# Fitting an antibody Fv to a helix and loops of a glycosyltransferase

This site posed a problem of mixed chemistry. A helical stretch and nearby loops presented phenylalanine, leucine, alanine and proline among polar and charged groups, so an antibody had to cover nonpolar surface without stranding hydrogen-bonding partners. The target was a glycosyltransferase family A protein from Microcystis aeruginosa, possibly just one domain of it. All structures and outcomes here came from a prediction model, with no binding measured.

Target sequence: MLASFNQPILSIVSPTIGNFSGYWLQQLLSVQGNVEFILVYPPGTTAAFIADPRVKILYSLYKGETPQRAFGLMNATGQYILALDDDDFVHPDVVSHIPHPQLSHKLSPSRDLSKNT

Starting Fv: VH: DVQLQESGPSLVKPSQTLSLTCSVTGDSRSSRYWSWIRKFPGNRLEYMGYVEYDGDTNYNPSLKSRISITRDTSKNQYYLDLNSVTTEDTATYYCANSNLEYWGQGTLVTVSA VL: DIVLTQSPATLSVTPGNSVSLSCRASQSIDFFLHWYQQKSHESPRLLIKYATYLQSGIPSRFSGSGSGTDFTLSINSVETEDFGMYFCQQSRTLPLTFGGGTKLEIK

Backbone model:
């Protein structure tokens, strides 16, 4: 029997060229719960191997933050979607505060939650 | 926590297939990849490859023609087959989870006539 | 394959002194460098992930630094339980590769 495949509660979509810090990555992966992390690279780059099963690596058709973000949003499968730049952070327990968008922790001003239907 | 245990023969003859089992207990759903690593006499470590939960594999190119890593998800077991072994395949074999945080205790396999 | 070169091959130290172990990559691996300790008859133990991040349960006398191609594991005030092998490992590019190790031994 194959393992059960549940829809994530949250998709975190991050456009990147791979120049994020180790601190950023460690903080991102500290997020608890049923989350997918969608890292979107431009064409012609090679992503590092990230050994967390929630991480999905995508390569957009065109370089640039806007097409990379759009490609990630198009491929997100979570009930809710957060766009997160690769130098911004989210609290590790953010999933426990969905669907209340006024979360008890501080999100970056550049971060928005949206419901994916 | 995840616990891993290697099992299999400790002695294999040249030209035979080395077959090992990794039995996993604990929360295995948190890991995407299950890896095999070996340590040669002289303390050299070699990453052999992994199998994903869905069965996809990635092998070290140095072993690609001889290695097979498979799984039985209903038993939470992961298998290493290494074909056509020589004495140079004598090593301690480890299984590990995807981020190489949890390792089995290792099993020494000697390839000898 | 990315080659990781560890130096020195053997490092003799009196307990209480501090040491630094070097790992050099054949090409940039950014921060995707990890450190392991392996004592005799034991499995490798993860000390440091992503060059600098000390793992839970590892004594604070261990620290990591570096990025790109040059990395250092530092042990402040070596304890007798610290003797053994130390390996670096990269995850930037498959296949994953390990350094040749540094043996830390009592002087």
């Amino acid at each position: 029997m194959l393992a059960s495949f549940n829809q994530p509660i949250l998709s975190i979509v991050s456009p990147t060229i791979g120049n994020f810090s180790g601190y950023w990555l460690q903080q991102l992966l500290s997020v608890q719960g049923n989350v997918e992390f969608i890292l979107v690279y431009p064409p012609g780059t090679t992503a590092a191997f990230i050994a967390d099963p929630r991480v999905k690596i995508l390569y957009s058709l065109y370089k640039g933050e806007t097409p990379q973000r759009a490609f990630g949003l198009m491929n997100a499968t979570g009930q809710y979607i957060l766009a997160l730049d690769d130098d911004d952070f989210v609290h590790p327990d953010v999933v426990s505060h969905i669907p209340h968008p006024q979360l008890s922790h501080k999100l970056s001003p550049s971060r928005d939650l949206s419901k994916n239907t | 926590d995840v616990q891993l245990q290697e099992s299999g023969p400790s002695l294999v003859k040249p030209s035979q297939t080395l077959s090992l089992t990794c039995s996993v207990t604990g929360d295995s759903r948190s890991s995407r990849y299950w890896s095999w690593i070996r340590k040669f006499p002289g303390n050299r470590l070699e990453y052999m490859g992994y199998v994903e939960y869905d069965g996809d594999t990635n092998y070290n190119p140095s072993l690609k023609s001889r290695i097979s890593i498979t799984r039985d998800t209903s038993k939470n077991q992961y298998y290493l087959d290494l074909n056509s072994v020589t004495t140079e395949d004598t090593a301690t074999y480890y299984c590990a989870n995807s981020n190489l945080e949890y390792w089995g205790q290792g099993t020494l396999v000697t390839v000898s006539a | 394959d990315i080659v990781l070169t560890q130096s020195p091959a053997t490092l003799s130290v009196t307990p209480g002194n501090s040491v630094s172990l070097s790992c050099r990559a054949s090409q940039s691996i950014d921060f995707f460098l990890h450190w392991y300790q392996q004592k005799s008859h034991e499995s490798p133990r993860l000390l440091i992930k992503y060059a600098t991040y000390l793992q839970s349960g590892i004594p604070s006398r261990f620290s990591g630094s570096g990025s790109g191609t040059d990395f250092t594991l530092s042990i402040n005030s070596v304890e007798t339980e610290d003797f053994g092998m130390y390996f670096c490992q990269q995850s930037r590019t498959l296949p994953l590769t390990f350094g040749g190790g540094t043996k830390l031994e009592i002087k």

Residues are numbered sequentially along each chain, not by an antibody convention. At the start, light Phe31, Phe32, Tyr50 and Tyr53 covered the target's helix around Leu25 and Gln26. Heavy Tyr33, heavy Tyr50 and light Leu94 surrounded target Phe49, flanked by light Arg92 at target Ala48 and heavy Arg32 at target Pro53.

## Design 1

Heavy Tyr50Glu + light Arg92Gly scored below the running best, the starting Fv. The tyrosine had rested against target Phe49, while the arginine had touched Ala48 and hydrogen-bonded to the Thr46 backbone. The model could not place the variant reliably, and either loss could have been responsible.

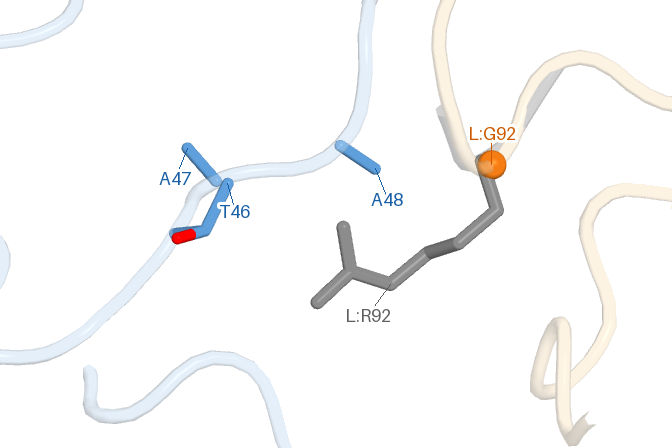
Light Arg92Gly near target Thr46 and Ala48, overlaid on the earlier pose, with the old side chain gray, the new orange and the target blue. Here and below, any dashes link polar atoms that lie close in one sampled model; the description keeps to bonds found in a majority of the models.

## Design 2

With heavy Ser31Arg + light Phe32Ile + light Tyr53His, computed binding went down. Ser31 had only grazed target Pro53, whereas Phe32 had covered Leu25 and Ala48, and Tyr53 had met Gln26. Shrinking those aromatics may have cost packing, but the pose was too uncertain to tell.

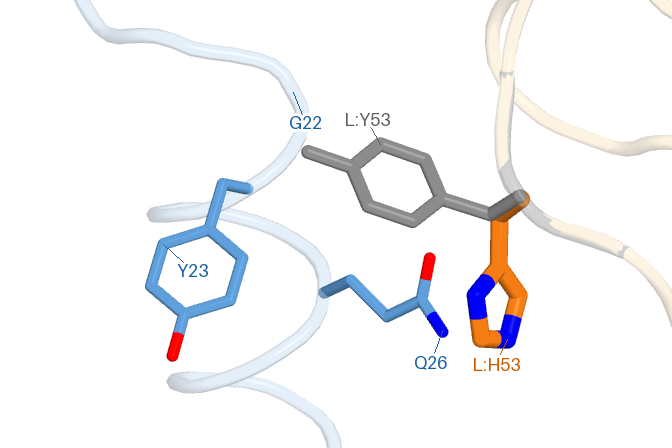
Light Tyr53His near target Tyr23 and Gln26, overlaid on the earlier pose.

## Design 3

Heavy Tyr33Met + light Tyr53Glu was predicted to be advantageous and became the running best. The tyrosine at heavy 33 had contacted target Phe49; methionine lay against Ala51 and Pro53 instead, where a flexible nonpolar chain plausibly fitted well. Light Glu53 kept the contact with target Gln26. Neither mutation was tested alone.

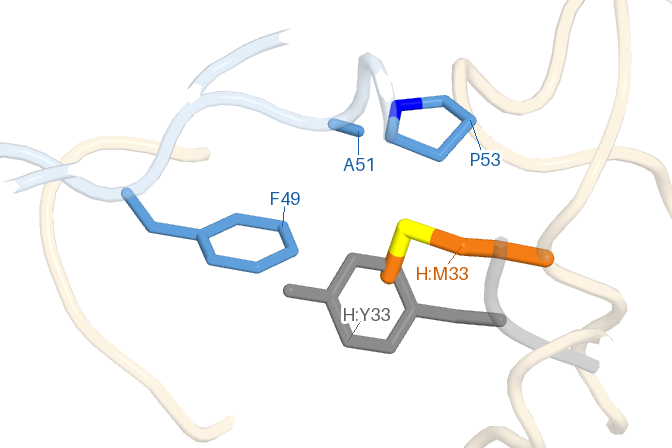
Heavy Tyr33Met with target Phe49, Ala51 and Pro53.

## Design 4

Heavy Tyr50Ile + light Ser91Phe scored far below the running best. Both positions bordered target Phe49, the serine only marginally. No dependable pose emerged; losing one ring, crowding in another, or both might have spoiled the fit.

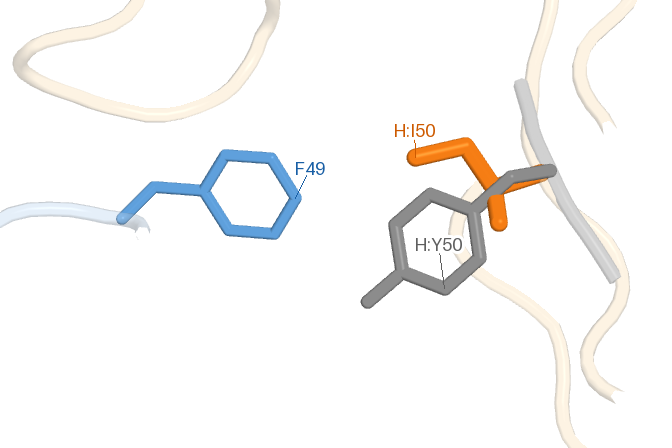
Heavy Tyr50Ile beside target Phe49, overlaid on the earlier pose.

## Design 5

Light Leu94Asp was much less likely to bind, by the model, which found no settled arrangement. Leucine had packed against target Phe49. A carboxylate is costly to strip of water and probably made a poor partner for that ring.

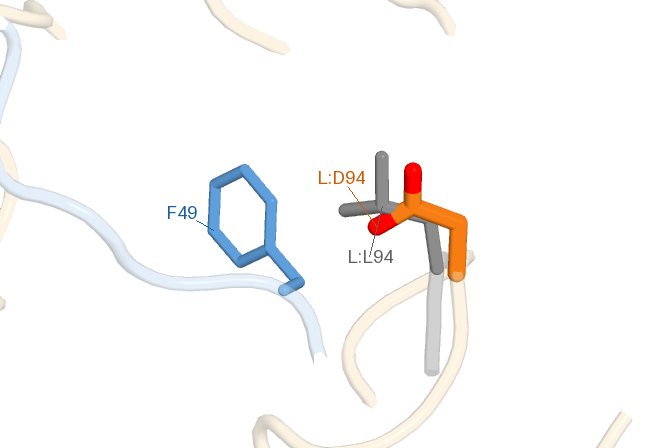
Light Leu94Asp beside target Phe49, overlaid on the earlier pose.

## Design 6

Computed binding fell sharply with light Phe32Val, and the pose became unreliable. Phenylalanine had bridged target Leu25 in the helix and Ala48 in the loop. Valine is also nonpolar, so the missing ingredient was probably reach or ring shape.

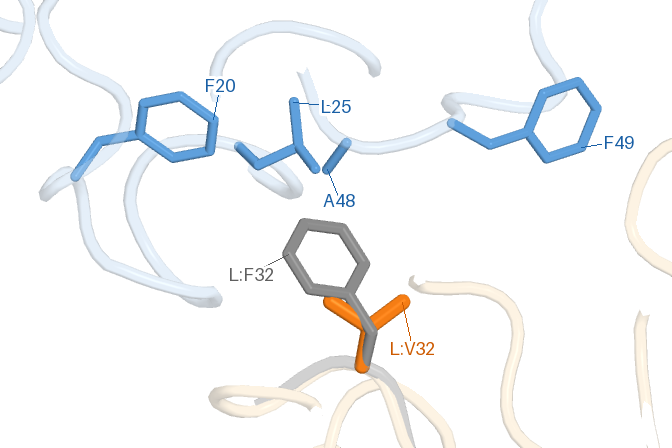
Light Phe32Val near target Leu25 and Ala48, overlaid on the earlier pose.

## Design 7

Heavy Asn99Arg + light Arg92Pro + light Leu94Val was predicted to be very damaging. Asn99 had made no lasting contact, but Leu94 had touched target Phe49, and Arg92 had by now added a main-chain hydrogen bond with that residue. Proline could have distorted the loop and valine fallen short, though the uncertain structure confirmed neither.

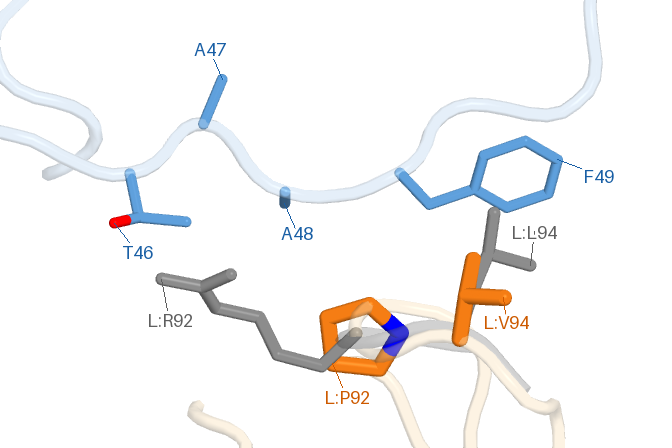
Light Arg92Pro + Leu94Val near target Thr46 to Phe49, overlaid on the earlier pose.

## Design 8

Light Phe32Ser + light Ser91Gly scored well below the running best and could not be positioned convincingly. Ser91 had offered target Phe49 little. Given design 6, removing the ring that spanned Leu25 and Ala48 may have been enough.

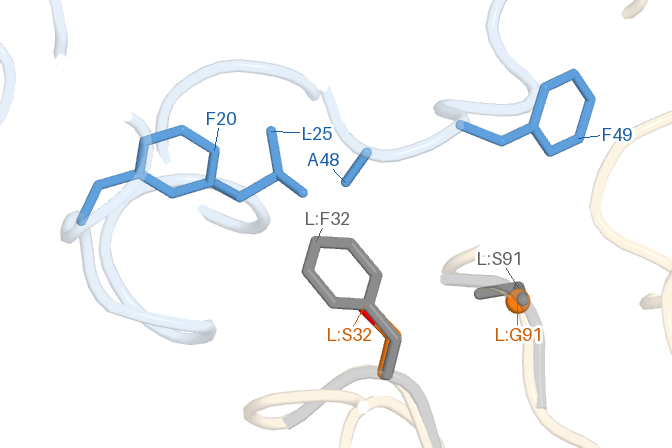
Light Phe32Ser + Ser91Gly near target Leu25, Ala48 and Phe49, overlaid on the earlier pose.

## Design 9

For light Tyr50Lys + light Ser91Leu, computed binding dropped steeply. The tyrosine had lain over target Gly22 and Leu25, where the absence of a glycine side chain lets a ring approach the helix closely. Lysine lacks that flat face, but leucine might also have crowded target Phe49; no clear pose distinguished these possibilities.

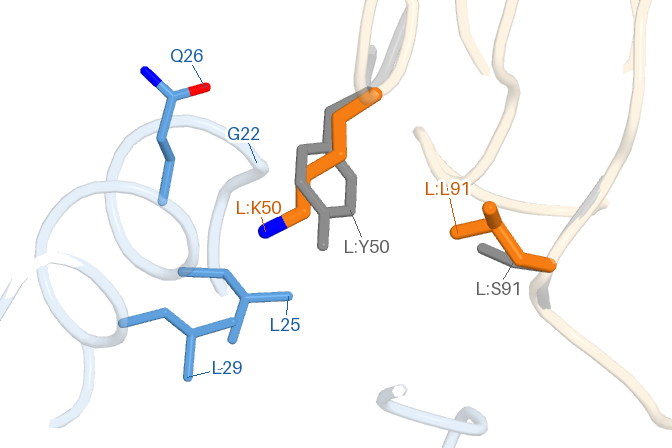
Light Tyr50Lys + Ser91Leu with target Gly22, Leu25 and Gln26, overlaid on the earlier pose.

## Design 10

Heavy Arg32Lys was predicted to be tolerated, scoring about level with the running best, and was not kept. Lysine preserved the positive charge and the contact with target Pro53, and added Asp52. Elsewhere, light Phe31 lost target Leu25 and light Glu53 lost Gln26, perhaps offsetting any gain.

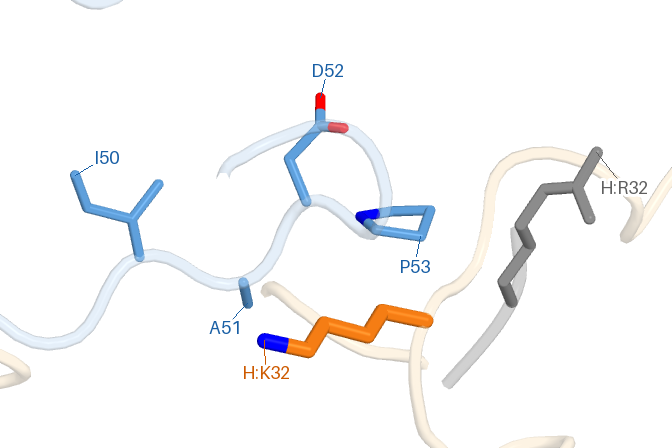
Heavy Arg32Lys with target Asp52 and Pro53.

## Design 11

The model made heavy Ser98Trp + light Arg92Asn far less likely to bind and left its placement unresolved. Ser98 had brushed target Ala51, possibly leaving no room for tryptophan. Asparagine may also have been too short to replace arginine along target Thr46 and Ala48.

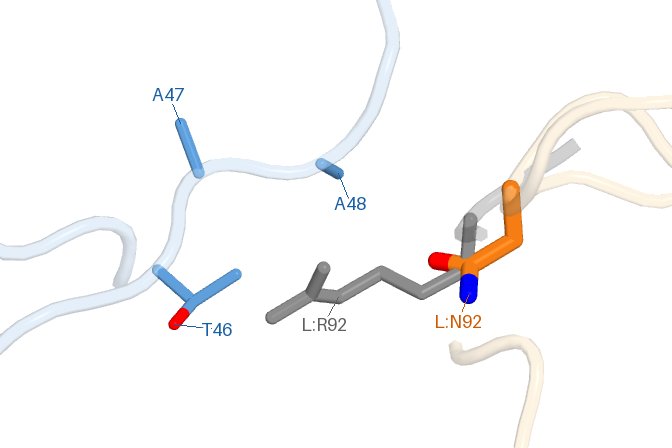
Light Arg92Asn with target Thr46 and Ala48.

## Design 12

Light Leu94Asn scored far below the running best, with no trustworthy pose. Neutral asparagine thus fared much like aspartate, suggesting that charge was not the whole problem and that target Phe49 needed a nonpolar neighbour here.

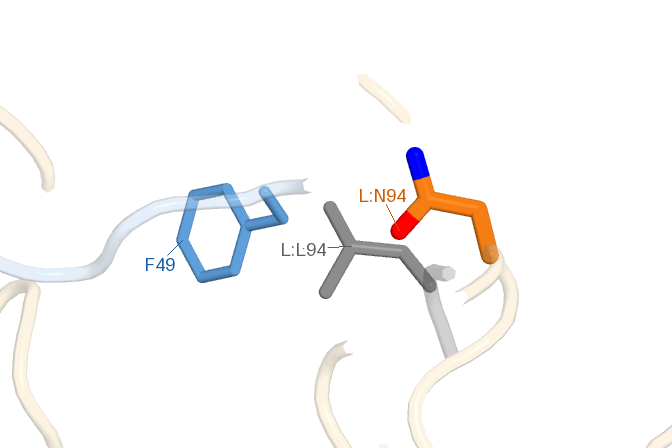
Light Leu94Asn with target Phe49.

## Design 13

Light Arg92Phe raised computed binding and was carried forward. Phenylalanine gave up the hydrogen bond to the target's Thr46 backbone but packed against Thr46 and Ala48, and the main-chain bond with Phe49 survived. Broad nonpolar cover apparently mattered more than arginine's polar tip. The gain came even though light Phe31 lost target Leu25 and light Glu53 lost Gln26.

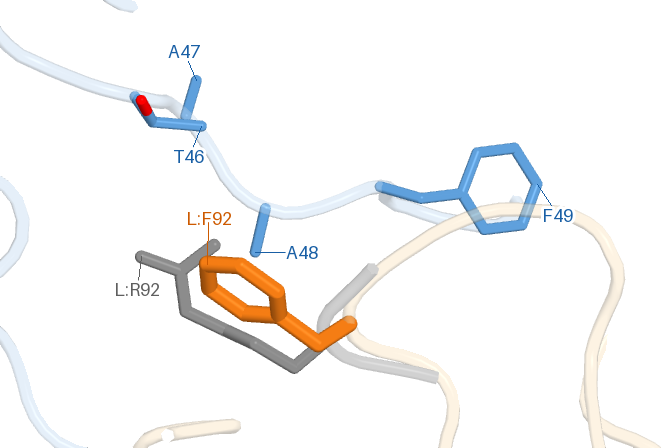
Light Arg92Phe with target Thr46, Ala48 and Phe49.

## Design 14

Heavy Tyr50Phe + light Ser91Ile was predicted to be strongly damaging, and the complex was poorly defined. The ring that had met target Phe49 remained, so the cause might have been its missing hydroxyl or the branched bulk replacing the lightly engaged serine.

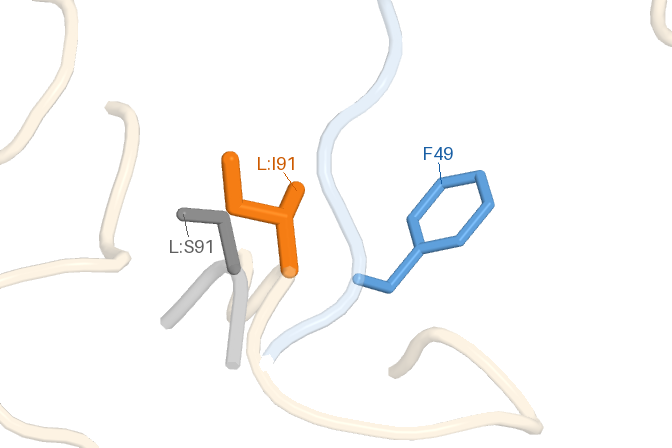
Light Ser91Ile with target Phe49.

## Design 15

Computed binding went down heavily for light Phe32Glu + light Ser91Thr, with no secure pose. Threonine was a modest change at the edge of target Phe49. Glutamate seemed the likelier problem, putting charge where a ring had covered Leu25 and Ala48.

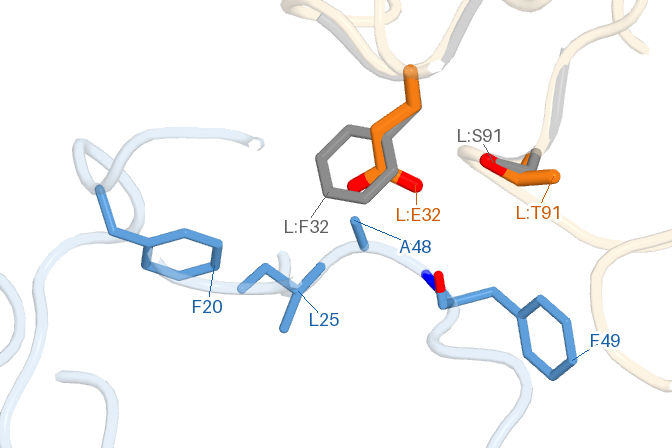
Light Phe32Glu + Ser91Thr near target Leu25, Ala48 and Phe49, overlaid on the earlier pose.

## Design 16

Heavy Glu52Tyr + light Tyr50Asn + light Phe92Ile scored far below the running best. Glu52 had touched target Pro53, Tyr50 had covered Gly22, Leu25 and Gln26, and Phe92 had met Thr46 and Ala48. With all these patches altered and the pose in doubt, no single cause stood out.

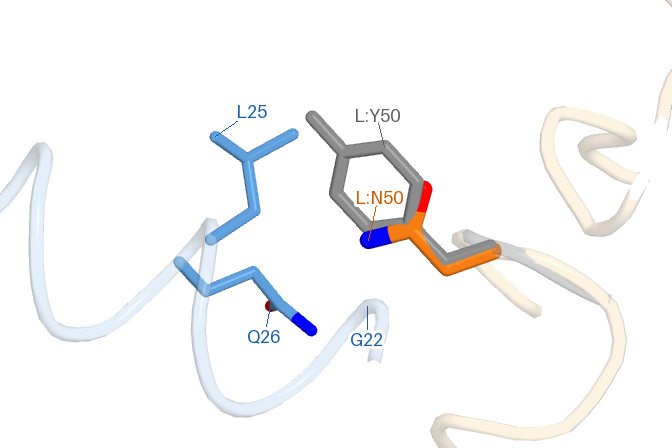
Light Tyr50Asn near target Gly22, Leu25 and Gln26, overlaid on the earlier pose.

## Design 17

By the model, heavy Tyr50Phe + heavy Glu52Gly + light Thr93Asp was much less likely to bind. Tyr50 had packed against target Phe49, Thr93 had skimmed it, and Glu52 had met Pro53. The variant had no reliable placement. Sharing Tyr50Phe with design 14 cast suspicion on the lost hydroxyl without isolating it.

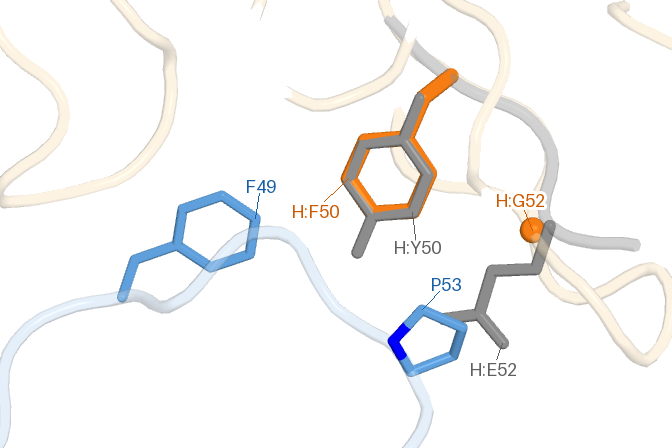
Heavy Tyr50Phe + Glu52Gly near target Phe49 and Pro53, overlaid on the earlier pose.

## Design 18

Heavy Arg32Gly + heavy Tyr53Ile + light Thr52Lys scored above the running best and replaced it. Arg32 had contacted target Pro53 and Arg54, bringing positive charges together; glycine only grazed Pro53 and plausibly relieved that repulsion. The other positions made no persistent target contact before or after, though indirect effects remained possible. Heavy Ser98 gained packing and a hydrogen bond to the backbone of target Ala51, while light Gln55 replaced light Lys49 in hydrogen-bonding to target Gln26.

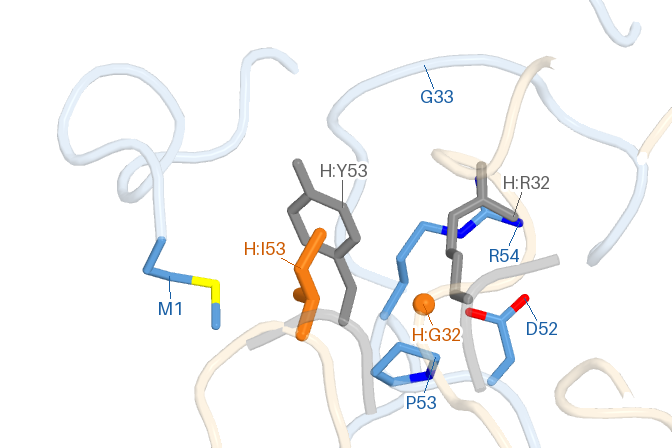
Heavy Arg32Gly + Tyr53Ile with target Asp52, Pro53 and Arg54.

## The overall best

Design 18 was the overall best, scoring far above the start with a confidently predicted interface. It carried heavy Arg32Gly + Tyr33Met + Tyr53Ile and light Thr52Lys + Tyr53Glu + Arg92Phe.

Final Fv: VH: DVQLQESGPSLVKPSQTLSLTCSVTGDSRSSGMWSWIRKFPGNRLEYMGYVEIDGDTNYNPSLKSRISITRDTSKNQYYLDLNSVTTEDTATYYCANSNLEYWGQGTLVTVSA VL: DIVLTQSPATLSVTPGNSVSLSCRASQSIDFFLHWYQQKSHESPRLLIKYAKELQSGIPSRFSGSGSGTDFTLSINSVETEDFGMYFCQQSFTLPLTFGGGTKLEIK

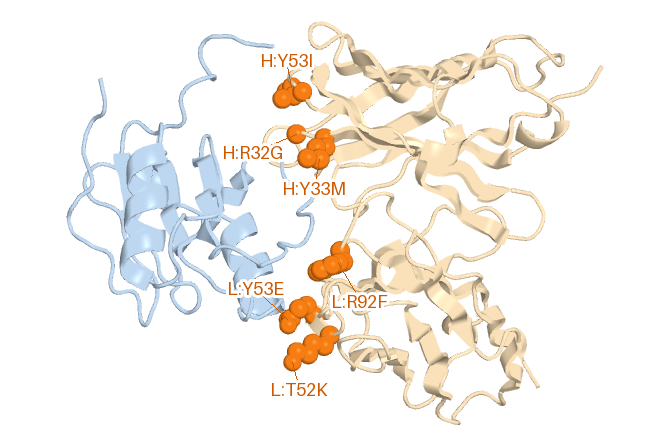
The final complex, with the target pale blue, the Fv pale orange and side chains differing from the start as orange spheres.

## What this target wants

The predictions favored nonpolar cover around target Phe49, supplied by heavy Tyr50 and light Leu94 and Leu96. They also favored light-chain aromatics: Phe31 over target Phe20 to Gly22, Tyr50 along the helix, Phe32 bridging Leu25 and Ala48, and Phe92 against Ala48. Single mutations supported light Phe32, Phe92 and Leu94 most directly.

The best model placed flexible heavy Met33 along target Ala51 to Pro53 and light Glu53 against target Tyr23. Hydrogen bonds ran from heavy Ser98 to the target's Ala51 backbone, from light Gln55 to target Gln26, and between the main chains of light Phe92 and target Phe49.

The predictions argued against polar residues at light 94 and against removing the ring at light 32. More tentatively, because these changes only came in combinations, they favored keeping both chains' Tyr50 and light Ser91, and avoiding positive charge near target Arg54.